Mutating a minibinder against a Salmonella 2OG-Fe(II) oxygenase

The starting design is a 64-residue minibinder against a 2OG-Fe(II) oxygenase family protein from Salmonella enterica, or possibly one domain of it. All structures and binding effects here are computed predictions, not measurements.

Target: FKDQTSNIRINHYPPCPTPDLGFGIGPHQDTGVLTVLAQDNVGGLEVWRKSDGQWIGVKPIPNSYIINVGSIMQVWSNDMYQSPVHRVTVNSKKERFSIPFFLKPAHYTMVAPLEELLGGSRCPLYREYNWGKYIRSSGKIT

Starting binder: EKFRFEIFSDFVIHVILDPGDAIVAVVLVLKDGKFYLVLKLSDGDRYSLPLSKGESQVVRIRRQ

Predicted complex (target, then binder):
Amino acid sequence: FKDQTSNIRINHYPPCPTPDLGFGIGPHQDTGVLTVLAQDNVGGLEVWRKSDGQWIGVKPIPNSYIINVGSIMQVWSNDMYQSPVHRVTVNSKKERFSIPFFLKPAHYTMVAPLEELLGGSRCPLYREYNWGKYIRSSGKIT
Amino acid sequence: EKFRFEIFSDFVIHVILDPGDAIVAVVLVLKDGKFYLVLKLSDGDRYSLPLSKGESQVVRIRRQ
């Protein structure tokens, strides 16, 4: 194997963003590596705060992006980074526009806690899974 | 220097750019047990953001 010093680098150019019309989306976690979100000034994004069990509104800020960790990063880090539960509420009279970038690995990628991040004192919390199989099973409509 | 602070739940990062700037590429790097998010901006500049563990971050990227 080639020089793989203790660093892992994932070069992934997300697909072209698909604009999202502001429909409500129930509580969920993102399944990929992470999400980079550009949103308009309408609002409606809420994140679950685990410490007190409250939904916290994410106020739109001009010229800003919101970045949240997905479940792959949670698995890779063995819970050192946790994917937030979030939702989008249906707002009043305004459509909401957002442009998400979903960072995803190749379909053949095996996802498991990374040995570099486990240390000698931590047990792996997750079993290995194949990303491509995971997407097919979670996205099936039968 | 503009600085905007908002309270988010765990592991949410709010990245604030100057007007007219946009993120055009994202690279995730793991180095020395830490994740870094490398952001390429529309003006060609790159910024490396360390991801904090267990808390939300507000990051302001500014051109001088």

The binder's second strand runs alongside a target strand, with I13, V15 and L17 making backbone hydrogen bonds to target I67, Y65 and N63. Binder L28, L30 and F35 lie against a helical patch comprising target M73, W76, E116 and L117, while binder F11, F35 and L51 gather around target Y81.

1. With F to W at position 11 and L to Q at position 30, predicted recognition of the target is poorer. Binder F11, in a loop, rests on target Y81 and Q82, and L30, in the third strand, on target E116 and L117. The variant cannot be placed reliably, so its contacts are unknown. Either the larger ring or the polar amide could be responsible, and both are dropped.

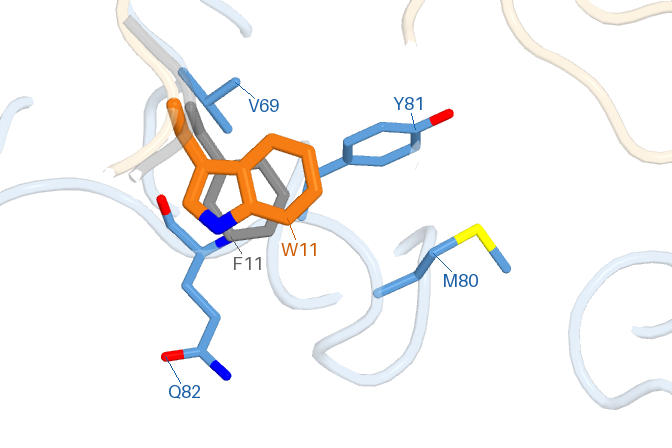
F to W at position 11 near target Y81 and Q82, with the old side chain gray, the new one orange and target residues blue. Here and below, any dashes link polar atoms that lie close in one sampled model; the text follows the consensus of the predictions, so the two can differ.

2. Carrying D to H at position 32 and F to H at position 35, the binder is predicted to interact more weakly than the running best. Its loop residue D32 has no lasting contact, but F35, in the fourth strand, sits among target M73, W76, Y81 and L117. A polar histidine plausibly suits that greasy site less well, though no trustworthy pose emerges to check this. Neither mutation stays.

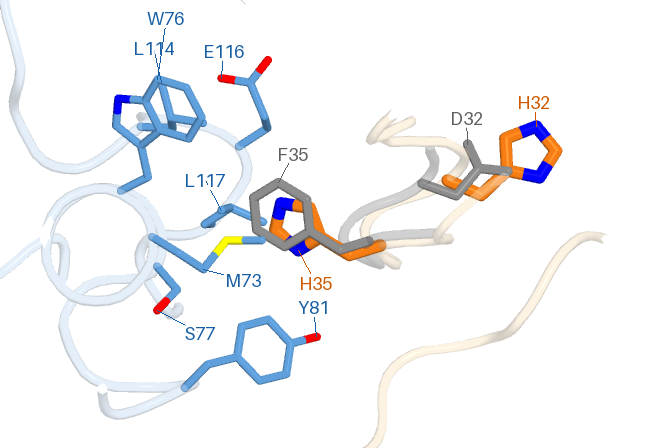
Histidines at positions 32 and 35, with target M73, W76, Y81 and L117.

3. The binder with D to N at position 10 matches the running best in predicted affinity. The loop aspartate only grazes target K50 and P84, whereas the asparagine leans on P84 and hydrogen bonds to the backbone of target W48. The new bond may merely replace one to water. D10 stays.

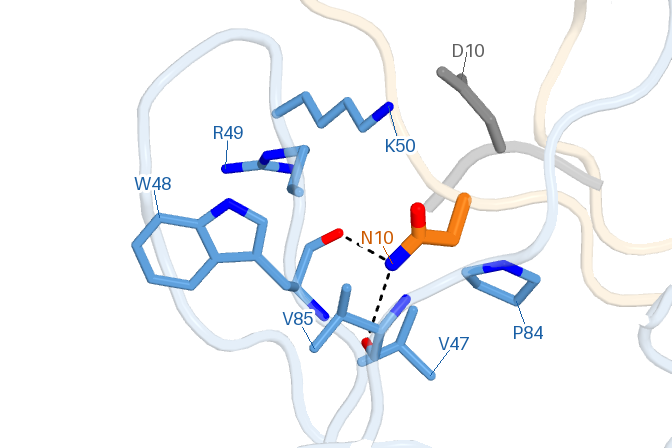
D to N at position 10, near target W48, K50 and P84.

4. After F to L at position 11 and K to E at position 31, the modelled complex holds about as well as before. Binder L11 gives up the ring's packing on target Y81 and Q82 and only brushes the target, while position 31 makes no steady contact with either charge. An aromatic at 11 therefore looks dispensable in this pairing. Neither mutation is adopted.

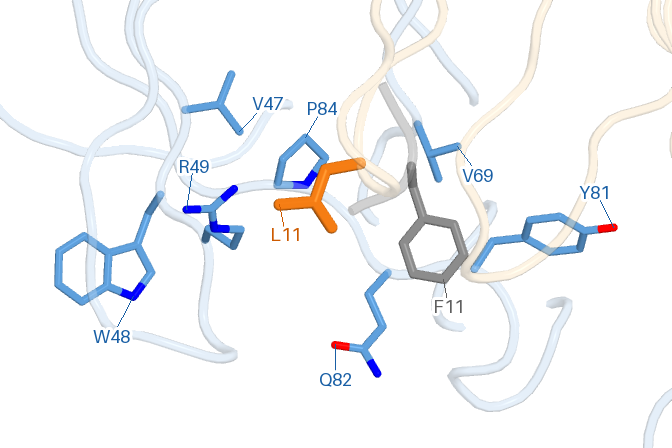
F to L at position 11, near target Y81, Q82 and P84.

5. Against the running best, V to I at position 26 ties on predicted affinity. This third-strand valine hardly reaches target L34 and V36, and the longer isoleucine settles against target V36 and F101. Binder S9 meanwhile loses target V47, which may offset the gain. The starting design remains the running best.

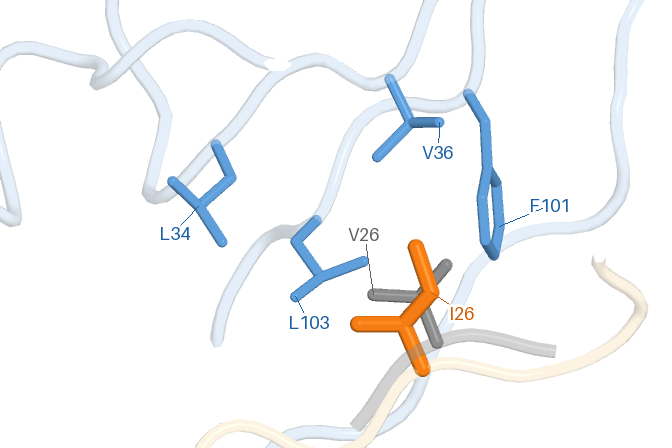
V to I at position 26, near target L34, V36 and F101.

6. Changing G to F at position 54 seems to help predicted binding. The loop glycine skims target M80, yet the phenylalanine has no consistent target contact, so direct packing does not explain the result. Binder L51 does gain contact with target M73, suggesting that the loop settles differently. This design becomes the running best.

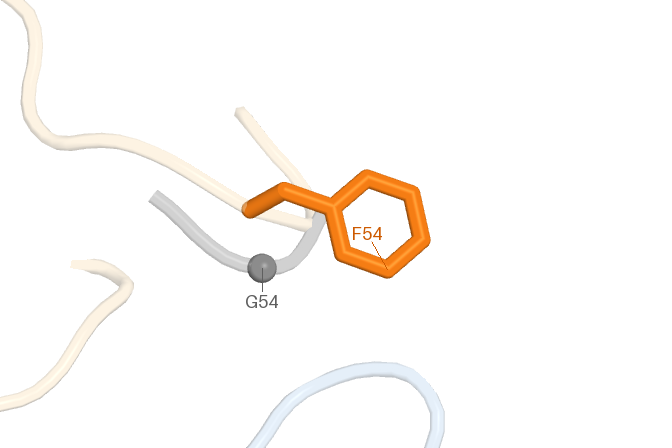
G to F at position 54, with no target residue close enough to draw.

7. With H to A at position 14, predicted recognition of the target is better. The histidine, in the binder's pairing strand, lies on target I61 and I66, which alanine only just touches. Elsewhere, binder E6, F8 and V12 pick up target I61, K59 and P84, respectively, while binder K53 leaves target Y81. Removing a bulky, polar ring may let the surrounding surfaces close together. A14 is carried forward.

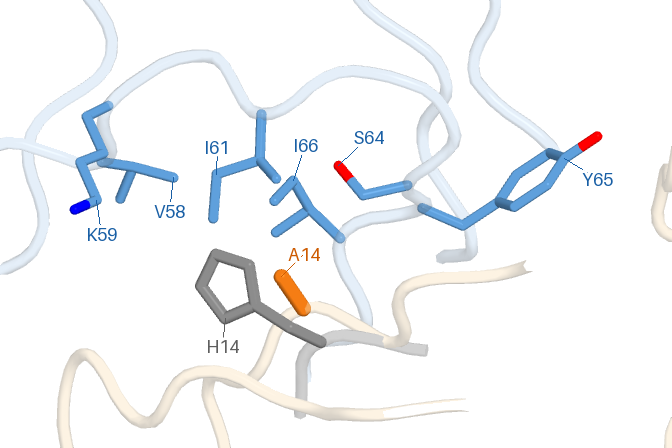
H to A at position 14, near target I61, S64 and I66.

8. Carrying V to I at position 12, the binder is expected to hold the target about as tightly as the running best. This second-strand side chain trades target V47 and P84 for I66 and N68, and binder F8 loses target K59. The extra carbon appears to redistribute packing without improving it, so V12 stays.

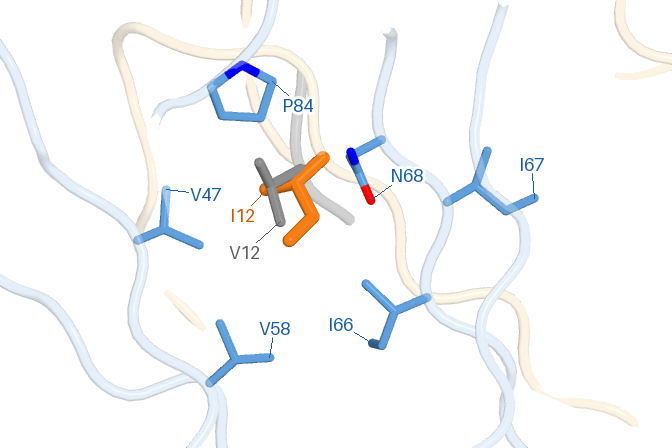
V to I at position 12, among target V47, I66, N68 and P84.

9. The binder with L to R at position 30 and F to L at position 35 falls far below the running best in predicted affinity. Binder L30 now reaches target S6 and I8 as well as E116 and L117, but arginine retains only E116, forming a salt bridge. Binder L35 keeps target M73 and L117 while losing W76 and Y81, including a backbone hydrogen bond to the latter. The charge pair seems a poor return for so much nonpolar contact, though the blame cannot be divided. Both are discarded.

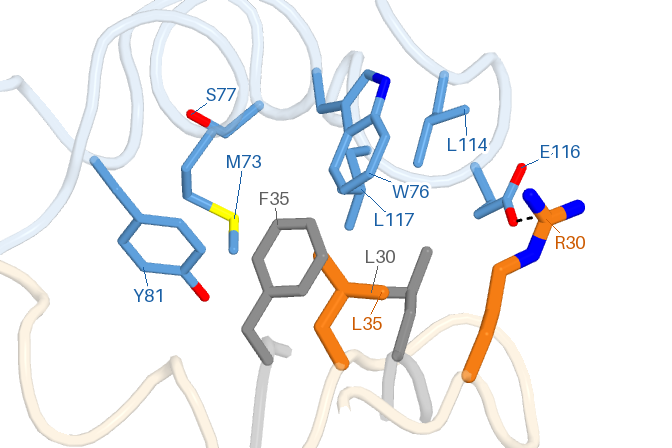
L to R at position 30 and F to L at position 35, with target W76, Y81, E116 and L117.

10. Owing to L to E at position 30 and L to I at position 51, the modelled complex weakens. Binder E30 packs only on target I8 and brings a negative charge close to target E116, where repulsion is likely. In the loop, binder I51 holds target Y81 but loses M73. Either change could contribute, and both leucines stay.

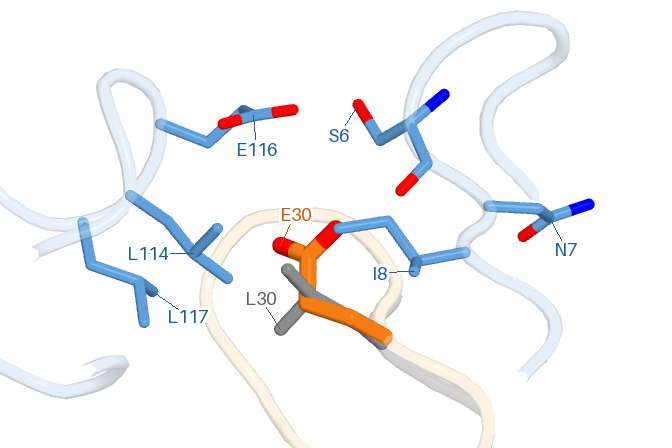
L to E at position 30, near target I8, E116 and L117.

11. Against the running best, A to S at position 22 with V to E at position 27 wins on predicted affinity. Loop position 22 grazes target Y65 before and after. In the third strand, binder V27 lightly touches target R9 and I10, but the glutamate forms no stable contact, even with that arginine. Binder V26 gains target V36 while binder L51 loses target M73, which leaves the improvement largely unexplained. Both mutations are carried forward.

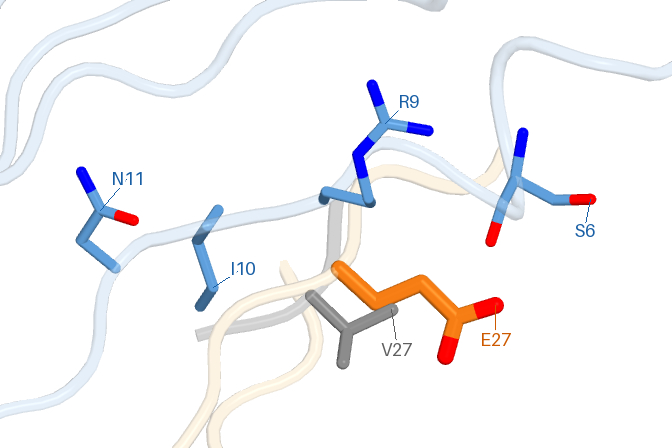
V to E at position 27, near target R9 and I10.

12. Changing A to W at position 14 and V to T at position 15 seems to hurt predicted binding badly. Binder V15 makes a backbone bond to target Y65 and packs on target I67, and threonine loses both. Where A14 made only light contact, W14 takes up a backbone bond to target I67 and lies against target I67, V69 and Y81. That suggests the strand has slipped out of register, perhaps to accommodate the large ring, although T15 may share responsibility. Both are dropped.

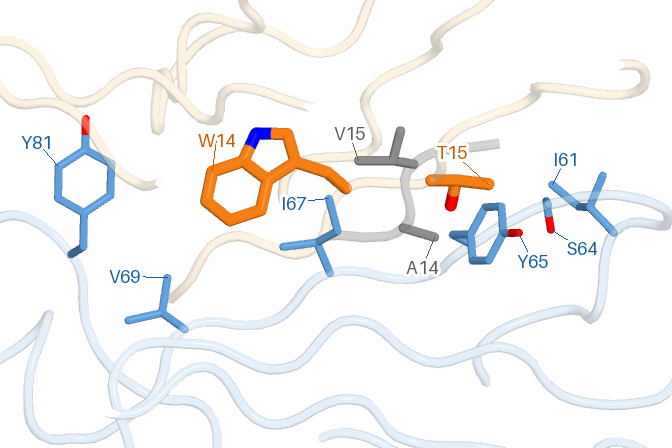
A to W at position 14 and V to T at position 15, with the old binder overlaid on the new pose near target Y65, I67 and Y81.

13. With V to T at position 12, predicted recognition of the target is essentially unchanged. The similarly shaped threonine swaps packing on target V47 and P84 for a hydrogen bond to target N68, while binder F11 picks up P84. The exchange appears even, and valine is retained.

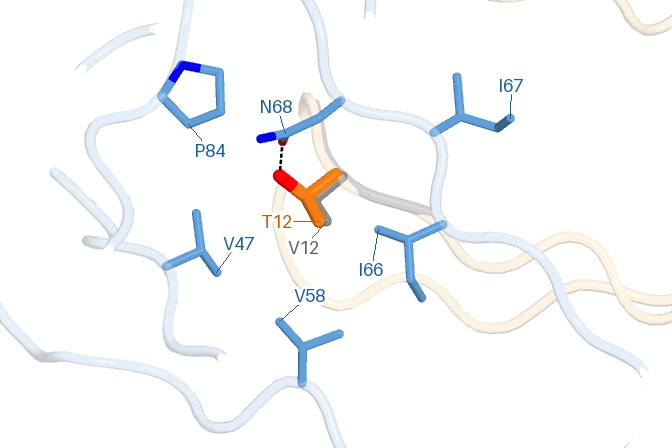
V to T at position 12, near target V47, N68 and P84.

14. Carrying E to S at position 27 and S to F at position 52, the binder forms a stronger predicted interaction than the running best. Position 27 still has no steady partner. Binder S52 makes a backbone hydrogen bond to target Y81, whereas F52 merely brushes it. Binder F35 regains its backbone bond to Y81, binder L51 shifts its packing from Y81 to target M73, and binder S9 meets target R49, while binder P19 and V26 lose contacts. The benefit may be indirect and cannot be assigned to either mutation. Both enter the running best.

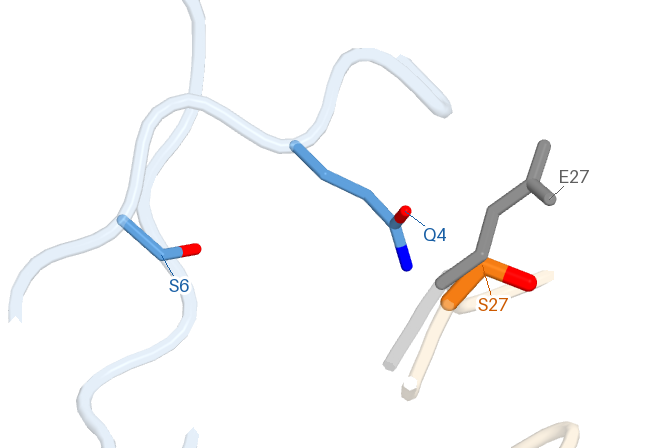
E to S at position 27, near target Q4 and S6.

15. The binder with F to I at position 8 and F to E at position 11 underperforms the running best in predicted binding. First-strand position 8 rests on target V58 either way. Binder E11 preserves the backbone bond to target V69 and the packing on V69, Y81 and Q82, adding target P84 and a hydrogen bond to the Q82 backbone. However, binder F35 loses its bond to Y81, and binder S9 and I16 lose contacts. Partly burying a charge may cost more than the new bond repays, but I8 could also matter. Neither is kept.

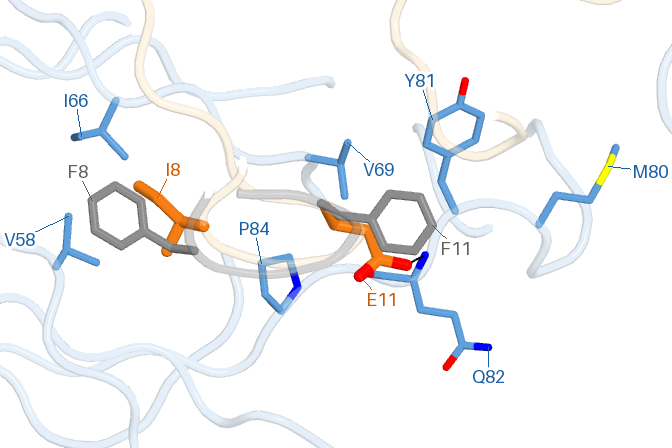
F to I at position 8 and F to E at position 11, with target V58, V69, Y81 and Q82.

16. With F to E at position 11 and F to L at position 35, the modelled complex weakens. Binder E11 again bonds to the backbone of target Q82, and binder L35 again lets go of target W76 and Y81. Neither position now packs on Y81, and binder E55 loses target R49 and S51. Stripping both rings from around that tyrosine is a plausible cause, so both phenylalanines stay.

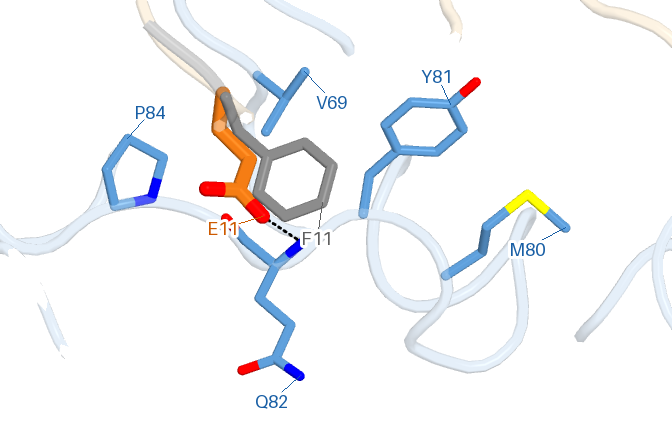
F to E at position 11, near target V69, Y81, Q82 and P84.

The best overall is design 14, with a confidently modelled interface and far better predicted binding than the start. It carries A14, S22, S27, F52 and F54.

Final binder: EKFRFEIFSDFVIAVILDPGDSIVAVSLVLKDGKFYLVLKLSDGDRYSLPLFKFESQVVRIRRQ

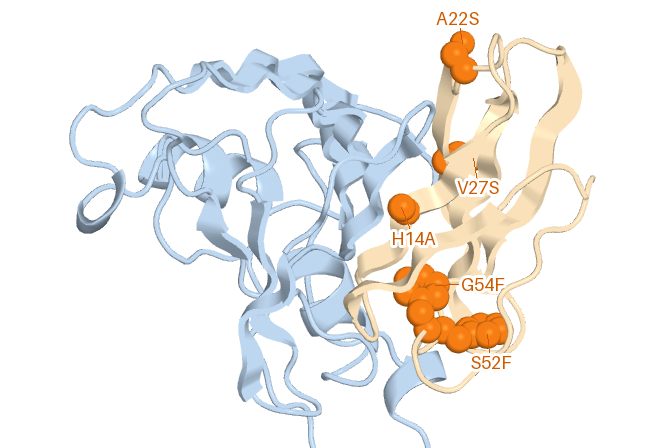
The final complex, with the target pale blue, the binder pale orange and side chains that differ from the start as orange spheres.

The predictions favor a binder that stays in register with the target strand, with backbone bonds from positions 11, 13, 15 and 17 to target V69, I67, Y65 and N63. Along that strand they favor a small residue at 14 and retaining valine at 15, while 12 accepts valine, isoleucine or threonine.

Over the helical patch they favor leucine at 30 and phenylalanine at 35, with L51 reaching target M73. Every design replacing one of these fares worse, though always alongside a second mutation. Position 11 appears to suit phenylalanine or leucine. Phenylalanine at 54 and the combination of S22, S27 and F52 are also favored, apparently through indirect effects.

The modelling argues against bulk at 14, glutamate at 11, polar or charged side chains at 30, and giving up the phenyl ring at 35. A new hydrogen bond or salt bridge is not enough reason to sacrifice that nonpolar packing.